Scientist: The surface this binder covers is mostly helical, with aromatic and aliphatic patches among charged side chains. It belongs to an ECF-subfamily RNA polymerase sigma-24 subunit from Herpetosiphonaceae.

The target sequence is: MKTHALALPATTSPPDTVDWQAVYAAFQPRVYNLCLYAVGDRTHAEDLTSTIFLEIWRCRTRYVTTKGAISTWIFTIAHRVVGHHLRQKRPATPLTEATTLPDTTNVETLVERRAVIAALLPHLRQLSVEEHKLIALKYGAGLTNRDIATVLDLTESTVGTHLHRLVVRLRRVLGVYPYGD

The starting minibinder, 69 residues long, is: SDKEYFEKMVQDNIDEFKKTGDPGPIVGLLALVAPFQPVDPDSEDANIVLDALDKAGVWKSFVEALLKA

Modelled complex:
Amino acid sequence: MKTHALALPATTSPPDTVDWQAVYAAFQPRVYNLCLYAVGDRTHAEDLTSTIFLEIWRCRTRYVTTKGAISTWIFTIAHRVVGHHLRQKRPATPLTEATTLPDTTNVETLVERRAVIAALLPHLRQLSVEEHKLIALKYGAGLTNRDIATVLDLTESTVGTHLHRLVVRLRRVLGVYPYGD
Amino acid sequence: SDKEYFEKMVQDNIDEFKKTGDPGPIVGLLALVAPFQPVDPDSEDANIVLDALDKAGVWKSFVEALLKA
Repeated sequence: MKTHALALPATTSPPDTVDWQAVYAAFQPRVYNLCLYAVGDRTHAEDLTSTIFLEIWRCRTRYVTTKGAISTWIFTIAHRVVGHHLRQKRPATPLTEATTLPDTTNVETLVERRAVIAALLPHLRQLSVEEHKLIALKYGAGLTNRDIATVLDLTESTVGTHLHRLVVRLRRVLGVYPYGD
Repeated sequence: SDKEYFEKMVQDNIDEFKKTGDPGPIVGLLALVAPFQPVDPDSEDANIVLDALDKAGVWKSFVEALLKA
């Protein structure tokens, strides 16, 4: 059994080594969710997750444990791989299946989920790559604004402002109707 | 499994919205549903998200929170 088990390379080379099996187990689901938010498809998300963890493994000896921020290091690698993937993809141009919400949208008639989705979906599809990455880090991978700022080389305040602007943009989409009396 | 983890992530975002009133977590879930290319309107993942939002009863409160933001 020991000879065929999922044996990872030994971590004994540096005296202060990370348990990379535990890191994989702890971070694989969060990296997968990041990828799913980025590519929107489980099969491609699984492939991209595997690519990311191969890169993490290749670079593992460059992680300096005295920094103490392994999650930041992991998501910095993950974000870069996701970014390279997104730059290689061209958005599919919707042909006949794309829908734009008709100008008949009425907040009083948005009482069911389909009406809300129809109102917001065209605008959600127009989010930038940077907005998708921000959403993926925040809500997919569950990073704090501080950690996102480190990963993206931004200030925490800028991360917060960008997340808020996304919400305001979608409010503007619905804001043709009176805000409560 | 991946499905169970996905469902937990969906519920965690709903719970965060309920706790804070911040519509951001729900916007994130809807953005996840929206950017599928090619689009499958009946995808399992989209249905998991939408059914969870229905079960949580958060559509009205989400719209109110979004309009207030």

Colleague: The structures and binding effects here all come from prediction, so they are plausible estimates rather than measurements. Each variant is compared with the template, meaning the best design so far.

Scientist: In binder helix 2, Gly24 grazes the target's Tyr139 and Val167. Would G24I leave binding unaffected?

Colleague: No, predicted binding drops sharply. Ile24 rests against both residues, but packing against target Arg42 and Arg171 is lost elsewhere. The added bulk may shift how the binder sits.

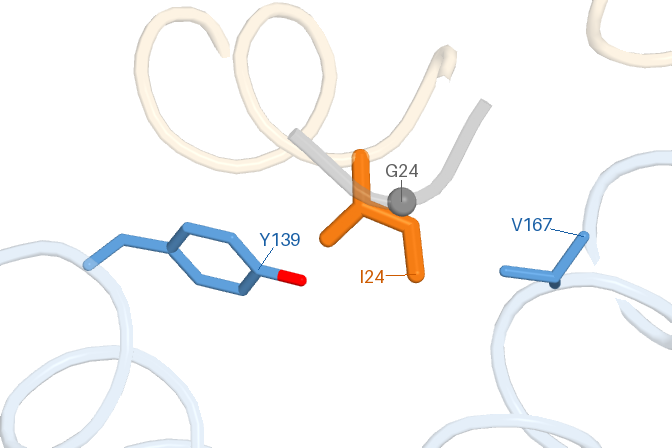
G24I near target Tyr139 and Val167, with the old residue in gray, the new one in orange and target residues in blue. Each close-up shows one of several predicted models, with close polar atoms joined by dashes; the text goes by what most predictions agree on, which may be fewer bonds.

Scientist: Binder Asp54, in helix 3, lies against target Arg113 and forms a salt bridge with it. Does D54E favour or disfavour complex formation?

Colleague: Neither, as modelled. The longer Glu54 only brushes the arginine, which suggests that this salt bridge is dispensable.

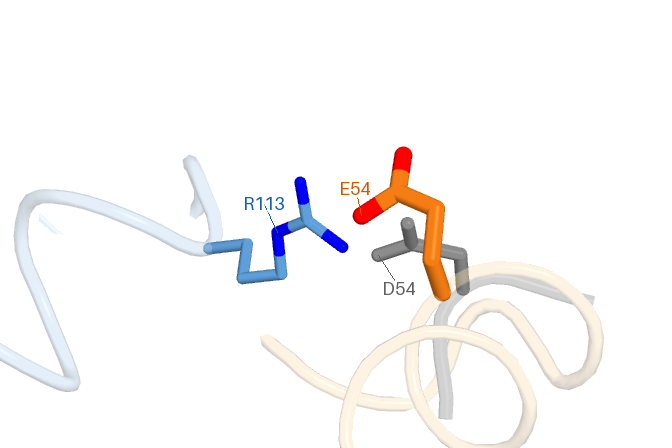
D54E beside target Arg113.

Scientist: The binder's Val39, in helix 2, has no steady target contact. Does V39H gain or lose affinity?

Colleague: Predicted affinity is about the same. His39 finds no steady partner either, which probably explains the indifference.

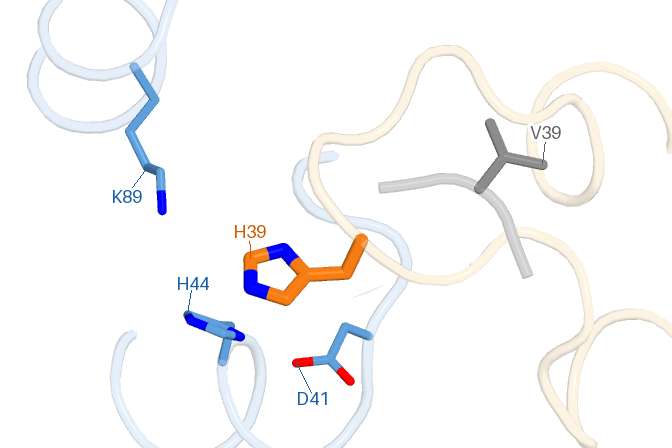
V39H near target Asp41, His44 and Lys89, with the old binder laid onto the new pose.

Scientist: Asn13, in binder helix 1, hydrogen-bonds to the backbone of target Tyr139. Would N13L be expected to raise or lower binding?

Colleague: Most likely neither. Leu13 trades the bond for packing against that tyrosine. Contacts elsewhere come and go, and the changes may cancel.

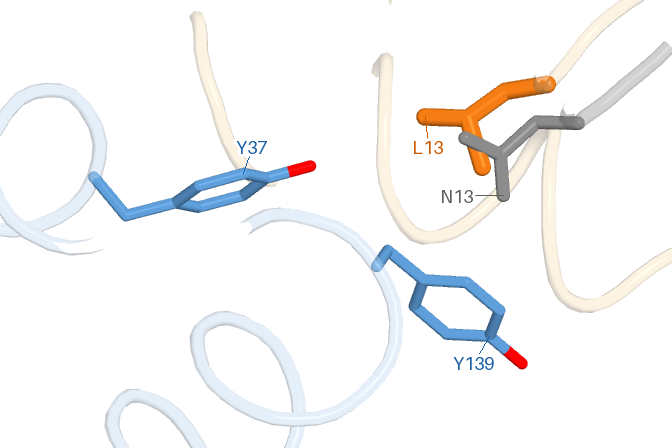
N13L with target Tyr37 and Tyr139.

Scientist: Binder Phe36, in helix 2, rests on target Gly40. Is it true that F36E would leave binding unaffected?

Colleague: Yes, essentially, in the prediction. Glu36 only skims target Arg125 and His132, so the ring's contact with the glycine appears to contribute little.

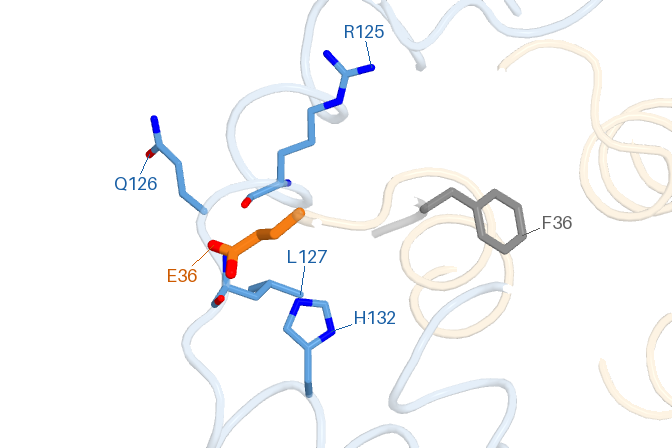
F36E near target Arg125, Gln126, Leu127 and His132, with the old binder laid onto the new pose.

Scientist: Leu29, also in binder helix 2, lightly touches target Tyr37. Is complex formation favoured or disfavoured by L29W?

Colleague: Strongly disfavoured, by the prediction. Trp29 packs against Tyr37 and hydrogen-bonds to it, but packing against target Pro29 and Arg171 disappears. Accommodating the large ring may disturb the wider fit, despite some gains elsewhere.

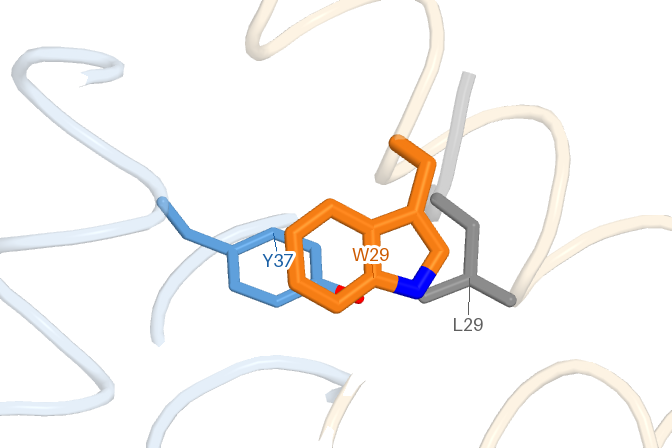
L29W beside target Tyr37.

Scientist: Binder Asp51, in helix 3, just reaches target Arg113. Does the D51E variant gain or lose affinity?

Colleague: Neither; computed affinity is conserved. Glu51 keeps the charge and has no steady target contact, so there is probably little at stake.

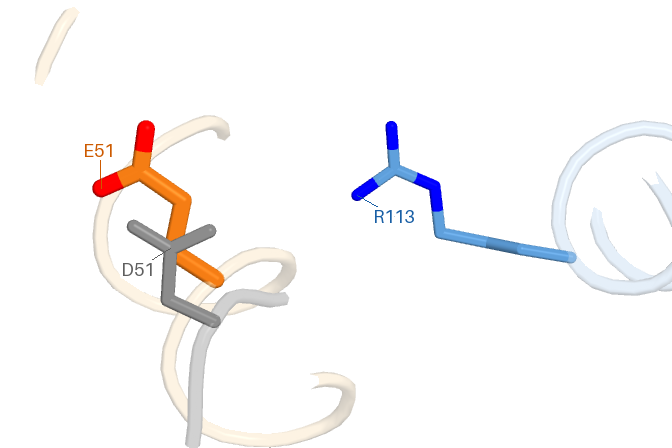
D51E near target Arg113.

Scientist: Back at binder Gly24, with its faint contact to target Tyr139 and Val167, would G24Y raise or lower binding?

Colleague: It is expected to lower it greatly. The new tyrosine packs against target Tyr139, Leu163, His164 and Val167, and hydrogen-bonds to both the side chain and backbone of His164. Since isoleucine also fares badly, the likely problem is limited room, which extra contacts cannot make up for.

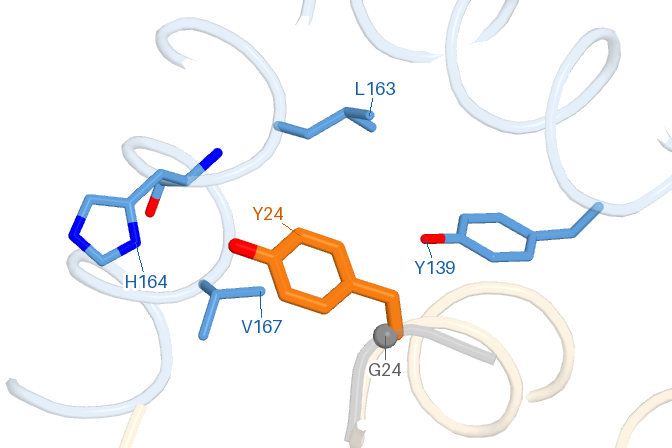
G24Y with target Tyr139, Leu163, His164 and Val167.

Scientist: Tyr5, in binder helix 1, lies against target Pro29 and Asn33. Would Y5M leave binding as it is?

Colleague: Yes, modelled binding hardly moves. Met5 sits against target Pro29 and Tyr32, so a flexible hydrophobic side chain seems an adequate substitute. The starting design remains the template.

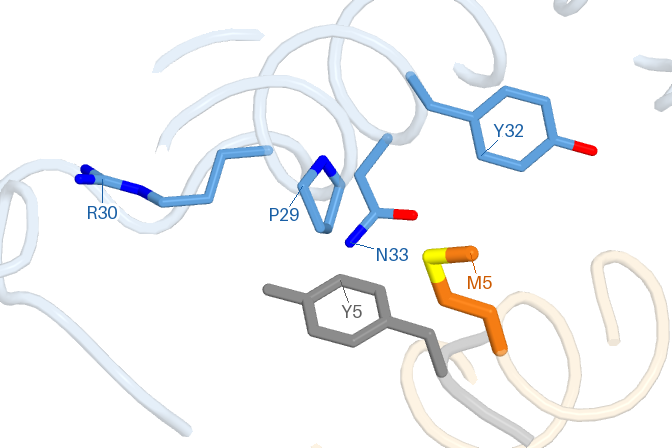
Y5M near target Pro29, Arg30, Tyr32 and Asn33.

Scientist: Binder Asp2, in helix 1, sits close to target Glu46, which is also negative. Does D2Y favour or disfavour the complex?

Colleague: It favours it in the prediction, and this variant becomes the template. Tyr2 hydrogen-bonds to target Gln28 and packs against Gln28, Tyr32 and Glu46, while binder Met9 gains contact with target Gly140. Both relief of charge repulsion and the ring's new contacts plausibly help.

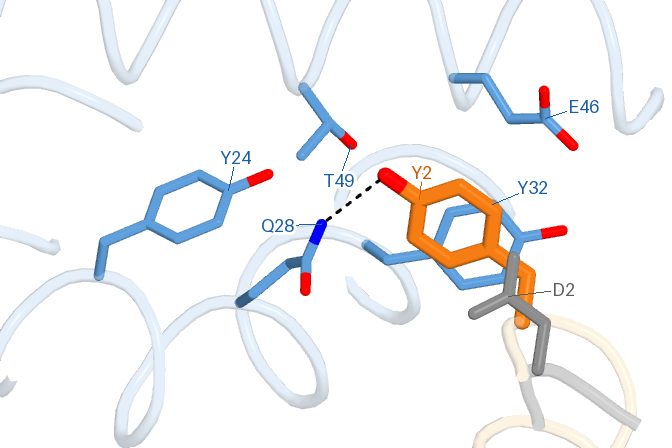
D2Y among target Tyr24, Gln28, Tyr32, Glu46 and Thr49.

Scientist: Asp45, in binder helix 3, packs against target Arg42 and forms a salt bridge with it. Does D45Y gain or lose affinity?

Colleague: Neither, as computed. Tyr45 hydrogen-bonds to target Tyr32 and leans on Leu36 and Arg42, which may offset the lost charge pairing.

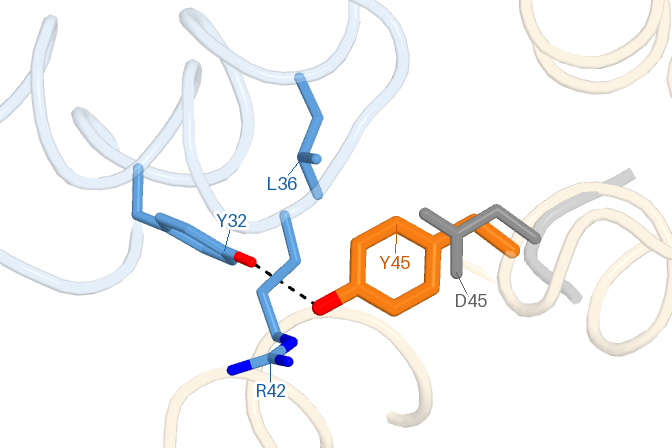
D45Y with target Tyr32, Leu36 and Arg42.

Scientist: Ala69, in the binder's terminal loop, makes a backbone hydrogen bond to target Arg171. Should A69K raise or lower binding?

Colleague: Binding is expected to stay about level. Lys69 keeps that bond, presumably because a backbone interaction depends little on the side chain.

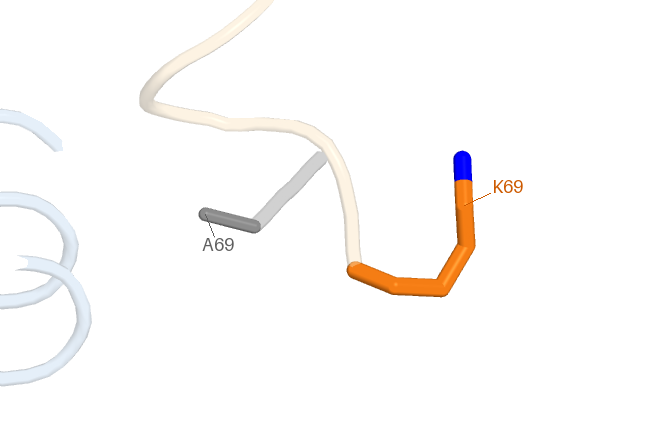
A69K, with the old binder laid onto the new pose and no target residue close enough to be drawn.

Scientist: The backbone of Gly28, in binder helix 2, hydrogen-bonds to target Tyr37. Is binding unaffected by G28M?

Colleague: No, predicted binding falls steeply. Met28 packs against target Tyr37, Ile135 and Tyr139, but the backbone bond is gone. Binder Asn13 also loses its bond to target Tyr139, and binder Met9 and Ala31 lose packing. The side chain probably wedges apart surfaces that glycine lets meet.

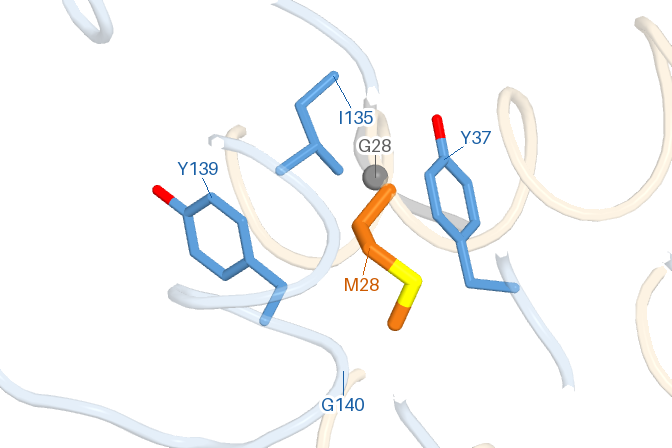
G28M among target Tyr37, Ile135, Tyr139 and Gly140.

Scientist: One helical turn along, binder Ala31 rests on target Ile135. Is complex formation favoured or disfavoured by A31K?

Colleague: Disfavoured, as modelled. Lys31 contacts target Leu127, His132 and Ile135, hydrogen-bonding to His132 and the Tyr37 backbone, but binder Tyr2 loses hold of target Gln28 and Glu46. Fitting a long, charged side chain into this largely nonpolar spot may cost more than the bonds return.

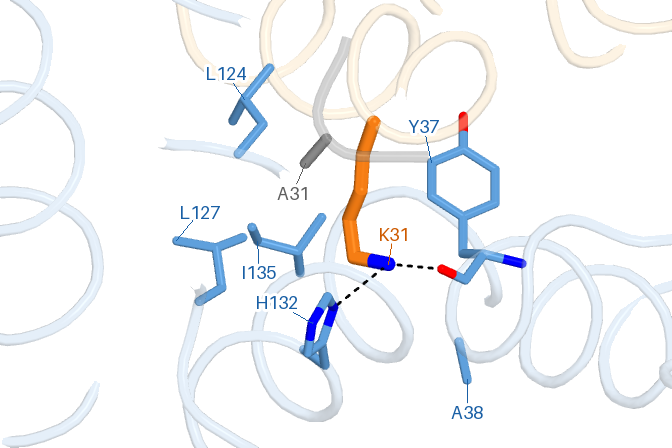
A31K among target Tyr37, Ala38, Leu124, Leu127, His132 and Ile135.

Scientist: The template's Tyr2 touches target Gln28, Tyr32 and Glu46, with a hydrogen bond to Gln28. Does Y2A gain or lose affinity?

Colleague: It loses predicted affinity. Ala2 retains only the Tyr32 contact. Alanine is uncharged too, so tyrosine apparently offers more than relief from repulsion.

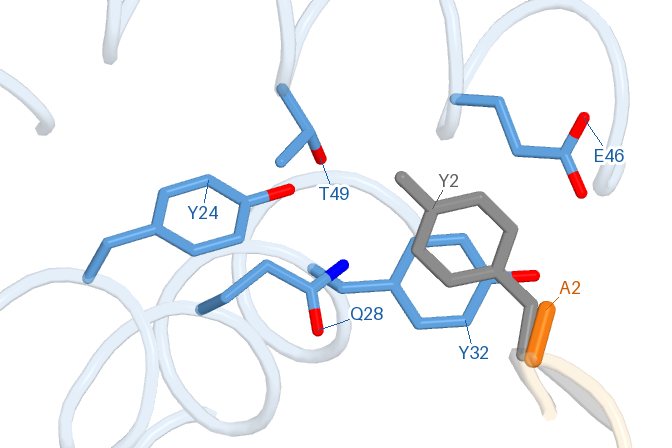
Y2A among target Tyr24, Gln28, Tyr32, Glu46 and Thr49.

Scientist: Pro38, in binder helix 2, makes no lasting contact with the target. Would P38S be expected to raise or lower binding?

Colleague: Raise it, most likely, so this swap joins D2Y in the template. Ser38 has no steady partner either, so its own contacts don't explain the gain. Elsewhere, binder Tyr5, Val33 and Phe36 gain packing against target Tyr32, Leu121 and Leu36, respectively, while binder Ala34 leaves target Leu124. Removing proline's backbone constraint may let the binder settle differently.

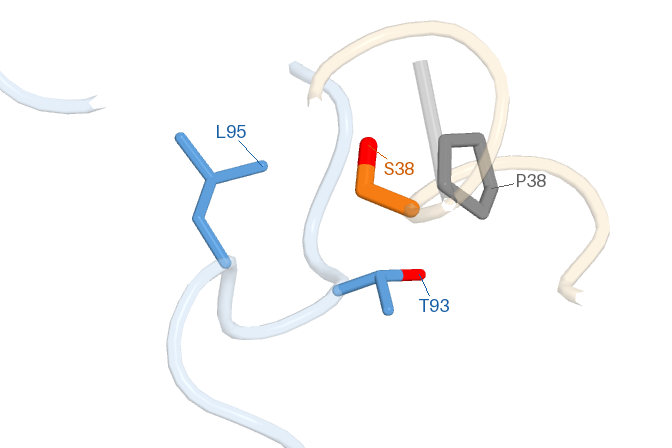
P38S near target Thr93 and Leu95.

Scientist: In this template, binder Val39 brushes target Gly40 and Asp41. Would V39N leave binding unaffected?

Colleague: Yes, predicted binding is essentially unchanged. Asn39 hydrogen-bonds to the backbone of the target's own Val39 and Gly40, while binder Leu66 loses contact with target Leu120. The new bonds may merely replace bonds to water.

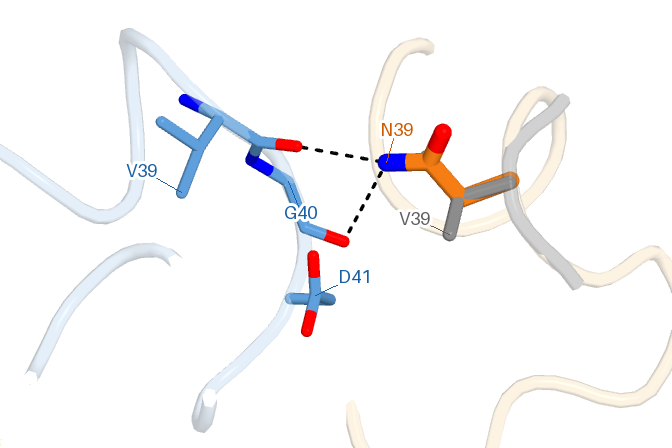
Binder V39N beside target Val39, Gly40 and Asp41.

Scientist: Which design comes out best overall?

Colleague: The one carrying D2Y and P38S. Its predicted binding is far better than the starting design's, and its interface is modelled with confidence.

Its sequence is: SYKEYFEKMVQDNIDEFKKTGDPGPIVGLLALVAPFQSVDPDSEDANIVLDALDKAGVWKSFVEALLKA

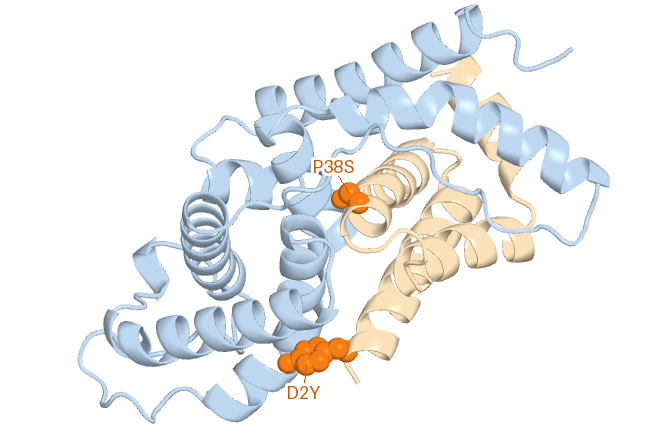
The whole final complex, with the target in pale blue, the binder in pale orange and the side chains changed by D2Y and P38S as orange spheres.

Scientist: What does this target want from a binder?

Colleague: The predictions favour broad hydrophobic contact with a close fit along binder helix 2. In helix 1, they favour tyrosine at position 2, where it can pack and hydrogen-bond without setting a negative charge beside target Glu46. Binder Tyr5, Phe6 and Met9 cover the target helix from Gln28 to Tyr37, and methionine also serves at position 5.

In binder helix 2, nonpolar Pro25, Val27, Leu32, Val33 and Ala34 supply packing, and serine is preferred to proline at 38. In helix 4, the hydrophobic Trp59, Phe62, Val63, Leu66 and Leu67 cover the target around Val116, Leu120 and Leu174. Those packing roles rest on the modelled structure alone, since no variant changes these residues.

Binder acids at 44, 45 and 54 pair with target Arg42 and Arg113, although the salt bridges from 45 and 54 each appear replaceable. Binder positions 13, 36, 39, 51 and 69 tolerate the swaps tried, without clear benefit.

The thing to avoid is extra bulk where helix 2 lies closest to the target. The predictions favour keeping glycine at binder positions 24 and 28, leucine at 29 and alanine at 31, even though larger side chains there make more contacts of their own.